Q: The target is a bacterial addiction module toxin of the RelE/StbE family: MRKIEHTGQFKRDYKRETKGPHRQTLQSDFVAIVTALAHDQVLADKHHDHSLSGDWKDHRDCHVKPDLVLIYRKPDDNVLQLVRLGSHSELGL

The starting binder is a nanobody: QVQLQESGGGLVQAGGSLRLSCAASGITFSDGTIAWYRQTPGKQRERIAIIMPDGKISYVDSVKGRFTISRDDAKNTMYLQMNSLIPEDTAVYYCNLFQLDGLQFQPFWGRGTQVTVSS

Structure prediction before any mutation:
Amino acid sequence: MRKIEHTGQFKRDYKRETKGPHRQTLQSDFVAIVTALAHDQVLADKHHDHSLSGDWKDHRDCHVKPDLVLIYRKPDDNVLQLVRLGSHSELGL
Amino acid sequence: QVQLQESGGGLVQAGGSLRLSCAASGITFSDGTIAWYRQTPGKQRERIAIIMPDGKISYVDSVKGRFTISRDDAKNTMYLQMNSLIPEDTAVYYCNLFQLDGLQFQPFWGRGTQVTVSS
């Protein structure tokens, strides 16, 4: 299992989402996705896991929910870094 | 105060079966991820079976069809049924619980149980 790290911005994003429209299922949905990524499991197609480009080079985007996006990266074989969490609008996507 | 305790390891002949158990105290398996790992001397610990929070089960290829991971929430215990054992399955087997509490991502590990498969 990869070591899970998060950015300061991710911590703020997560706190915001605990008070948002996804609050009722955030914990279970988020845990499922993050656990899969930390164990290098292939995400189901509904999560639309894909690479990003440009300013997000070396980052990936997956959908925790249809409009709740996790931006993450795997900088080496041993780390999963959680970078952002939010809607497409919140993240400028 | 979180303790994971494995049992059921031992010596078994090739082709035999074992059932490993992992009992938890100080924490529940409810929303957590549970897994079995194994380690041979001089090698990194390998995850061999996992139950994800959404209930999806996954195995590494070397144990697919032979090993079955399961859980019993009433007993707060998880299991690994190991069938058709081969000498290459000889290792220390560890149970693992990964649970998210807010943003605390901390794995819990058992002490391990030795499985030895003789030819």

Which part of the toxin are we looking at?

A: A mostly helical surface, including Phe10, Lys11, Tyr14 and much of Gln27 to His39, along with strand residues Lys3, Ile4 and His6 and loop residues Met1, Gln41 and Val42. Numbering is sequential along each chain, not an antibody scheme. Every structure, and every gain, loss or neutral effect, is computed rather than measured. Each step is compared with the reference, the best design so far.

Q: What does Ser58Lys do in the nanobody's CDR2?

A: Predicted affinity decreases. Neither this variant nor the starting design can be placed reliably on the toxin, so contacts offer no explanation.

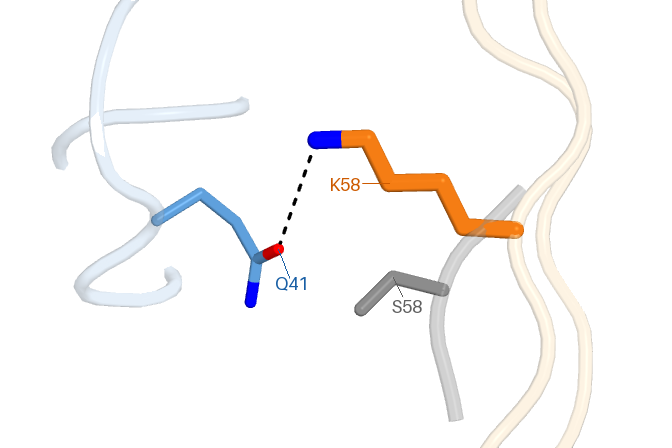
Ser58Lys with target Gln41, showing the old side chain in gray, the new in orange and the target in blue. In every panel, a dashed line is a polar contact in that particular model; a bond that most other predictions lack is treated as absent in the text.

Q: And Ser58Phe/Phe98Ile, in CDR2 and CDR3?

A: The calculation disfavors the pair. The binding geometry is still uncertain, and neither edit can be singled out. The starting design remains the reference.

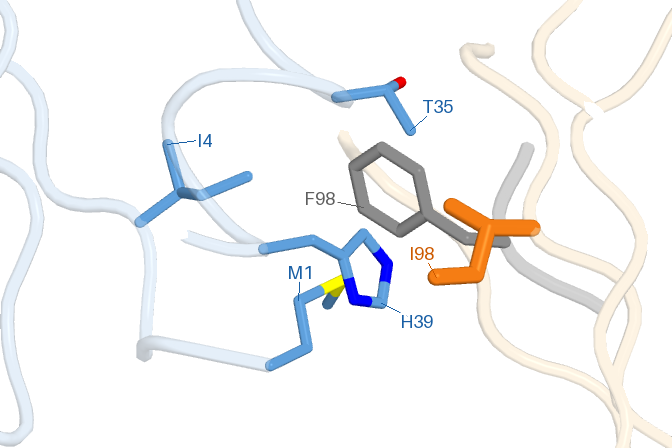
Phe98Ile with target Met1, Ile4, Thr35 and His39.

Q: What about Leu100Met/Asp101Lys in CDR3?

A: Predicted affinity increases, and both edits are kept. A defined complex emerges: Met100 lies against the toxin's Phe30, Val31 and Val34, and its backbone hydrogen-bonds to Gln27, which Lys101 only grazes. Flexible methionine plausibly suits this hydrophobic patch, although the charge reversal at 101 may also contribute.

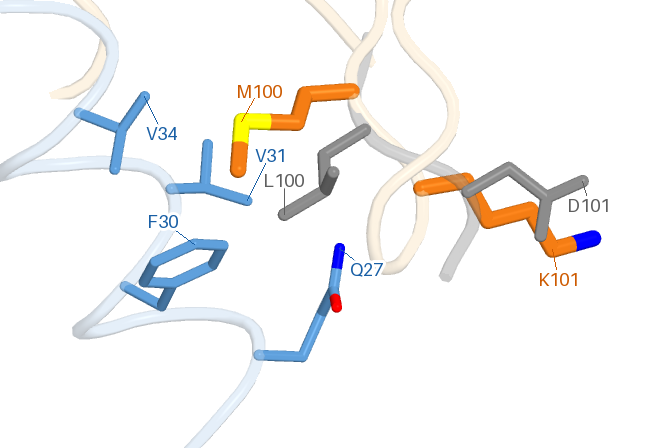
Leu100Met/Asp101Lys with target Gln27, Phe30, Val31 and Val34.

Q: How does Ile50Thr/Ser58Asn/Gly102Val fare?

A: The modelled interaction gets much weaker, and the placement becomes unreliable. In the reference, CDR2's Ile50 rests against target His39, Ser58 brushes Gln41, and the backbone of CDR3's Gly102 hydrogen-bonds to Gln27. Threonine offers less nonpolar surface, and valine may restrict a backbone shape that glycine allows.

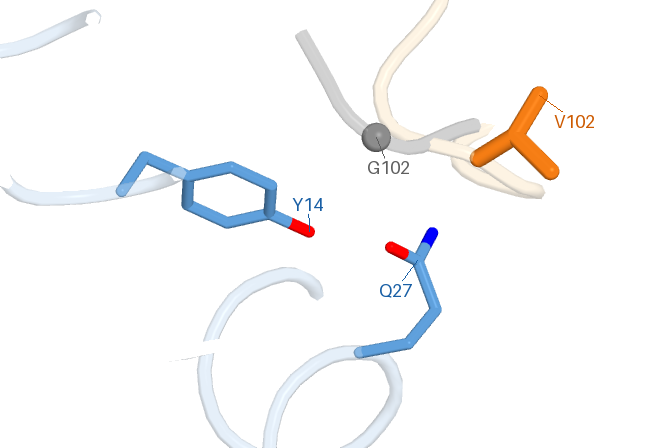
Gly102Val, overlaid on the earlier design's pose, with target Tyr14 and Gln27.

Q: What happens with Ile50Met/Ser58Asn?

A: Predicted affinity is essentially unchanged, so the reference stays. Met50 keeps the contact with target His39 and reaches Gln41, to which Asn58 hydrogen-bonds. The added contacts bring no clear gain, but Asn58 seems tolerable, pointing to the other edits for the previous loss.

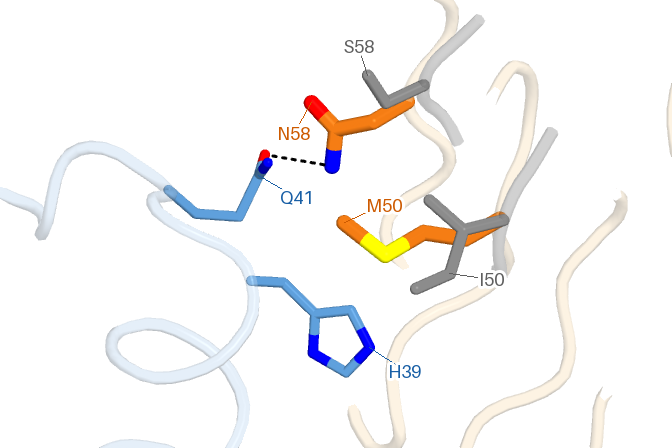
Ile50Met/Ser58Asn with target His39 and Gln41.

Q: And Thr33Trp/Lys101Tyr/Phe105Tyr?

A: This is expected to be a weaker binder, with no dependable geometry. Beforehand, CDR1's Thr33 meets the toxin's Thr35, while in CDR3 Lys101 skims Gln27 and Phe105 leans on Ile4. Tryptophan may be too bulky for threonine's place, but this step does not isolate it.

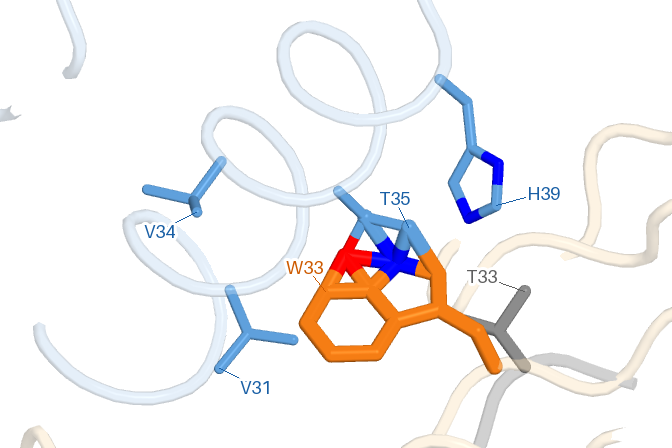
Thr33Trp with target Val31, Val34, Thr35 and His39.

Q: What does Phe105Tyr do alone?

A: The modelled interaction gets stronger, giving a new reference. Tyrosine preserves the contact with target Ile4, adds Met1 and hydrogen-bonds to the Ile4 backbone. Its hydroxyl probably supplies a polar anchor that phenylalanine lacks. Elsewhere, binder Phe98 gains contact with target Thr35 and His39, and framework Arg47 bonds to the His39 backbone.

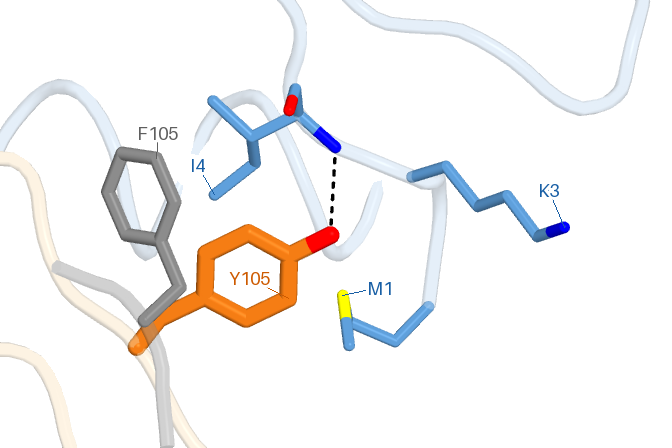
Phe105Tyr with target Met1, Lys3 and Ile4.

Q: How about Phe98Leu/Leu103Tyr, both in CDR3?

A: Predicted affinity decreases. Phe98 spans the toxin's Met1, Ile4, Thr35 and His39, whereas the smaller leucine reaches only Met1. Tyr103 retains leucine's contacts with target His6, Phe10, Tyr14 and Phe30 but loses Lys11. Reduced coverage at 98 is a plausible cause, though either edit could matter.

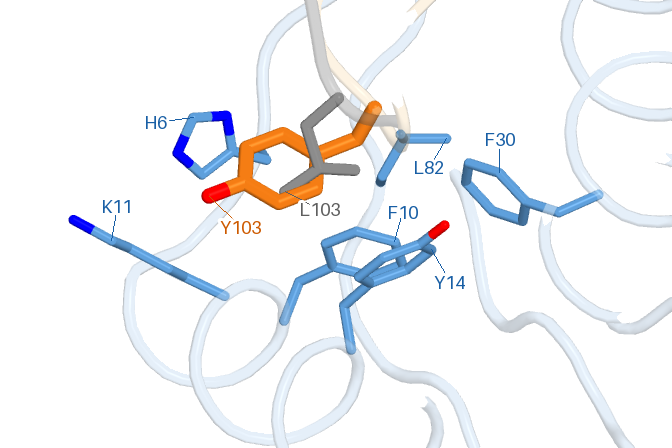
Leu103Tyr with target His6, Phe10, Lys11, Tyr14 and Phe30.

Q: What comes of Met52Ile/Met100Ser/Gly102Leu?

A: It is strongly disfavored by the calculation, and no clear arrangement remains. In the reference, CDR2's Met52 touches target Thr35, Ala36 and Gln41, and Met100 covers Ile4, Phe30, Val31 and Val34. Small, polar serine probably cannot cover that greasy patch, while leucine may disturb Gly102's backbone bond to target Gln27.

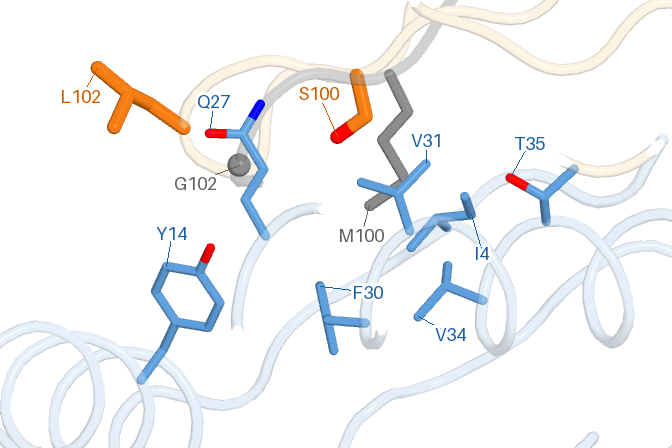
Met100Ser/Gly102Leu with target Ile4, Gln27, Phe30, Val31 and Val34.

Q: And Tyr105Trp?

A: The modelled interaction gets weaker. Tryptophan still meets target Ile4 but gives up the backbone hydrogen bond and Met1. Binder Pro53 picks up target Ala32, while Phe98 loses His39. Since tyrosine also outperforms phenylalanine, a well-placed hydroxyl appears more useful than a larger ring.

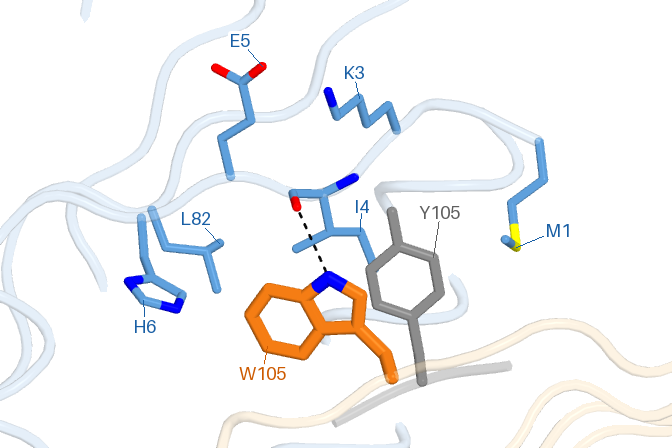
Tyr105Trp with target Met1, Lys3, Ile4 and His6.

Q: What about Phe98Tyr/Gly102Val/Tyr105Ser?

A: Predicted affinity decreases sharply, and the complex is no longer well defined. Serine removes the ring lying against target Met1 and Ile4, Tyr98 brings a hydroxyl to an already fitted surface, and valine replaces the glycine bonded to target Gln27. Their effects cannot be separated.

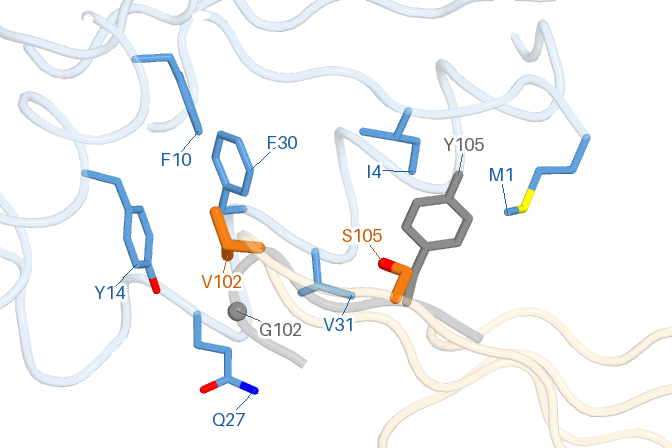
Gly102Val/Tyr105Ser with target Met1, Ile4, Tyr14 and Gln27.

Q: How does Ile50Ser/Leu103Trp/Tyr105Ile compare?

A: It is expected to be a far weaker binder, without a trustworthy placement. Serine may be too small to cover target His39, tryptophan may crowd Leu103's niche among the toxin's aromatic residues, and isoleucine has no hydroxyl to offer the Ile4 backbone.

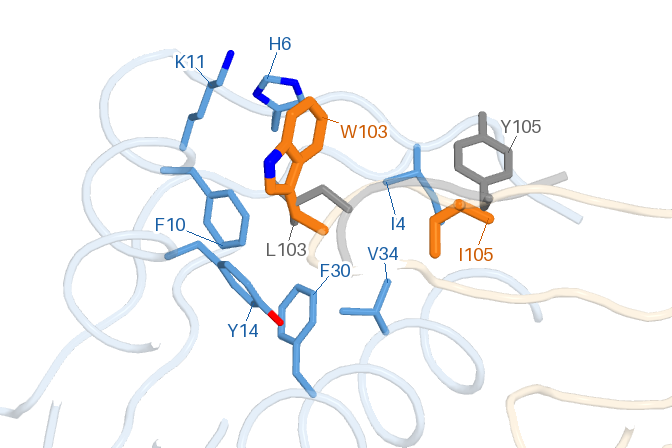
Leu103Trp/Tyr105Ile with target Ile4, His6, Phe10, Tyr14 and Phe30.

Q: What does Met52Leu/Pro53Asn do in CDR2?

A: The calculation favors it, and both edits carry forward. Leu52 keeps target Ala36 and Gln41 but leaves Thr35. Asn53 lightly touches Val31 and Thr35, where proline had no lasting contact. Binder Lys56 gains a hydrogen bond to the target's Val42 backbone, while Leu103 loses Lys11. Replacing rigid proline may let the loop settle differently, though leucine could be responsible too.

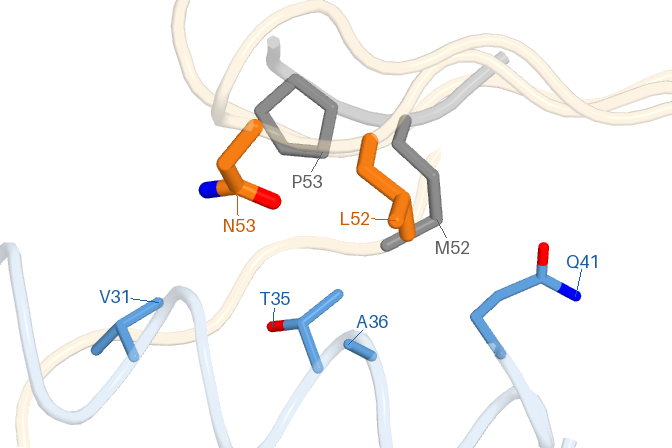
Met52Leu/Pro53Asn with target Val31, Thr35, Ala36 and Gln41.

Q: And Ile50Val?

A: Predicted affinity decreases greatly. Just one carbon smaller, valine scarcely reaches target His39. Binder Thr33, Phe98 and Met100 also lose their respective contacts with Thr35, His39 and Ile4. Asn53 gains a hydrogen bond to target Thr35 and Leu103 recovers Lys11, without compensating. Isoleucine's reach seems to help seat the wider interface.

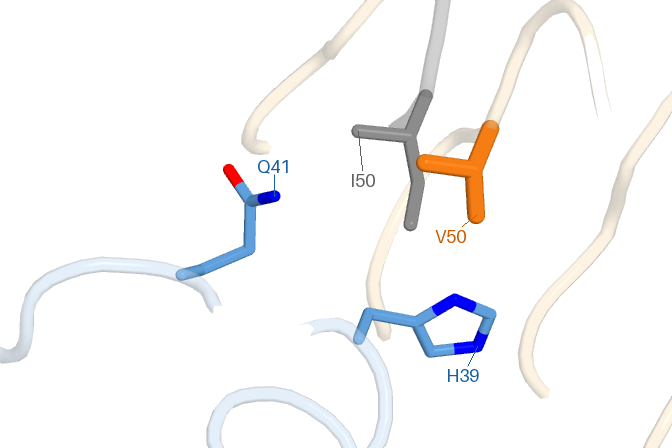
Ile50Val with target His39 and Gln41.

Q: What happens with Ile34Val/Lys56Arg/Gln106Ala, one edit in each CDR?

A: This is expected to be a stronger binder and becomes the reference. Arg56 bonds to the toxin's Val42 backbone as lysine did, and positions 34 and 106 make no persistent target contact before or after. Arginine might offer better hydrogen-bond geometry, but the contacts do not explain the gain.

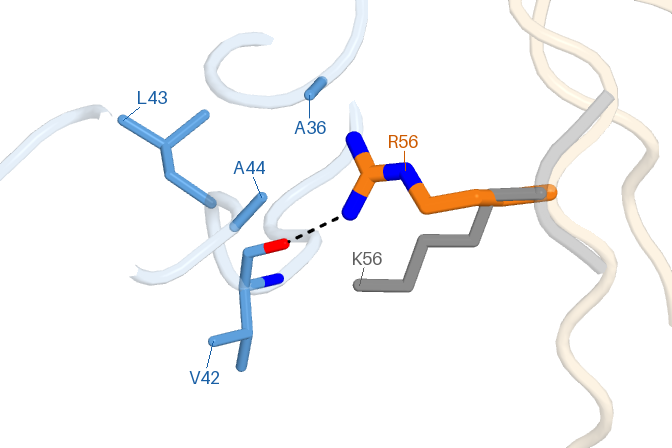
Lys56Arg with target Ala36, Val42, Leu43 and Ala44.

Q: How about Ile50Arg/Leu103Phe/Pro107Leu?

A: The modelled interaction gets much weaker. Local contacts survive: Arg50 keeps target His39 and adds Gln41, Phe103 adds Lys11 to leucine's partners, and CDR3's Leu107 meets Met1 as proline did. However, although binder Leu52 gains target His39, Arg47 loses both its packing and its hydrogen bond there, and Thr33 loses Thr35. A new positive charge at 50 may displace Arg47, though the other edits could share the blame.

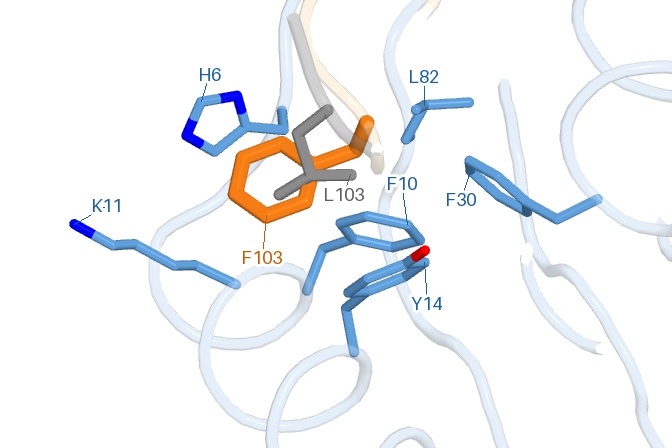
Leu103Phe with target His6, Phe10, Lys11, Tyr14 and Phe30.

Q: What does Asp54Thr do in CDR2?

A: Predicted affinity increases, and the edit is kept. Aspartate has no consistent partner on the toxin, and threonine only brushes its Ala32. A neutral side chain may sit more easily beside that nonpolar residue, but so faint a contact explains little.

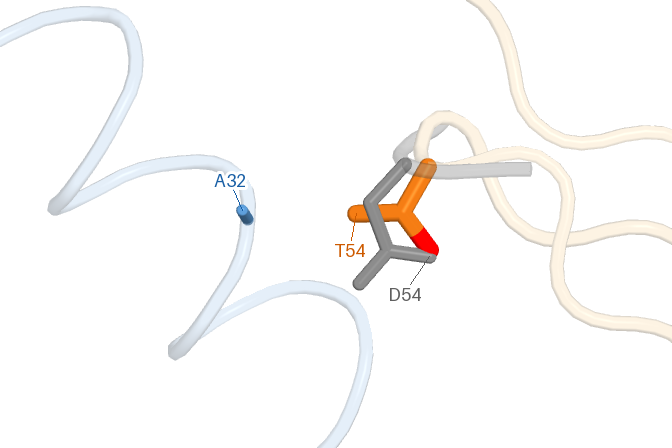
Asp54Thr with target Ala32.

Q: And Phe29Ile/Lys101Glu?

A: The modelled interaction stays about the same, and neither edit is adopted. Position 29 in CDR1 makes no sustained contact either way, and Glu101 grazes target Gln27 just as lysine does. Positive charge at 101 therefore seems dispensable.

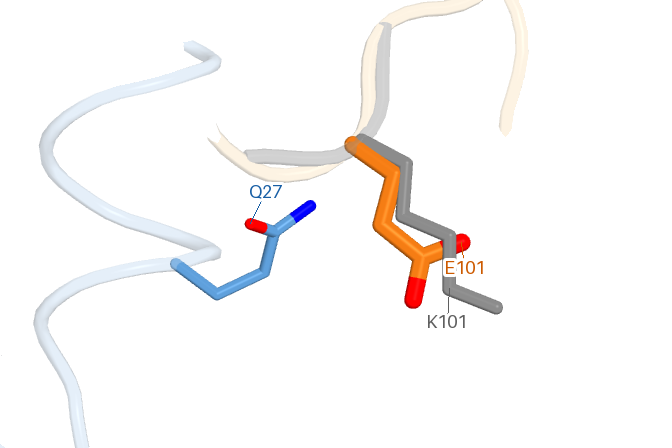
Lys101Glu with target Gln27.

Q: Which design comes out best overall?

A: The one carrying Ile34Val/Met52Leu/Pro53Asn/Asp54Thr/Lys56Arg/Leu100Met/Asp101Lys/Phe105Tyr/Gln106Ala. It is expected to be a much stronger binder than the start, and its interface is predicted with confidence.

Its sequence is: QVQLQESGGGLVQAGGSLRLSCAASGITFSDGTVAWYRQTPGKQRERIAIILNTGRISYVDSVKGRFTISRDDAKNTMYLQMNSLIPEDTAVYYCNLFQMKGLQYAPFWGRGTQVTVSS

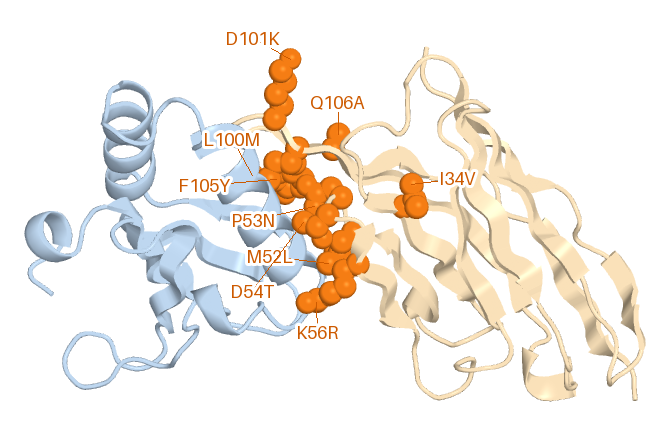
The final complex, with the target pale blue, the binder pale orange and side chains that differ from the start as orange spheres.

Q: So what does this target want from a binder?

A: The predictions favor a largely hydrophobic CDR3 anchored by hydrogen bonds. Phe98's ring spans target Met1, Ile4, Thr35 and His39, flexible Met100 covers Ile4, Phe30, Val31 and Val34, and Leu103 nestles against His6, Tyr14 and Phe30. Tyr105 combines a ring with a bond to the target's Ile4 backbone, Gly102 bonds to Gln27, and Pro107 rests on Met1.

Around target His39, they favor a nonpolar residue with enough reach at binder position 50, either isoleucine or perhaps methionine, alongside framework Arg47. Thr33 meets target Thr35 and Leu52 covers Ala36 and Gln41, while Arg56 and Ser58 hydrogen-bond to the Val42 backbone and Gln41, respectively. Neutral threonine is preferred to aspartate at 54.

The clearest things to avoid, in these predictions, are shortening Ile50 to valine and exchanging Tyr105 for phenylalanine or tryptophan. Replacing Phe98 or Gly102, shrinking Met100 and putting an aromatic ring at 103 also look unfavorable, although those edits appear only in combination with others.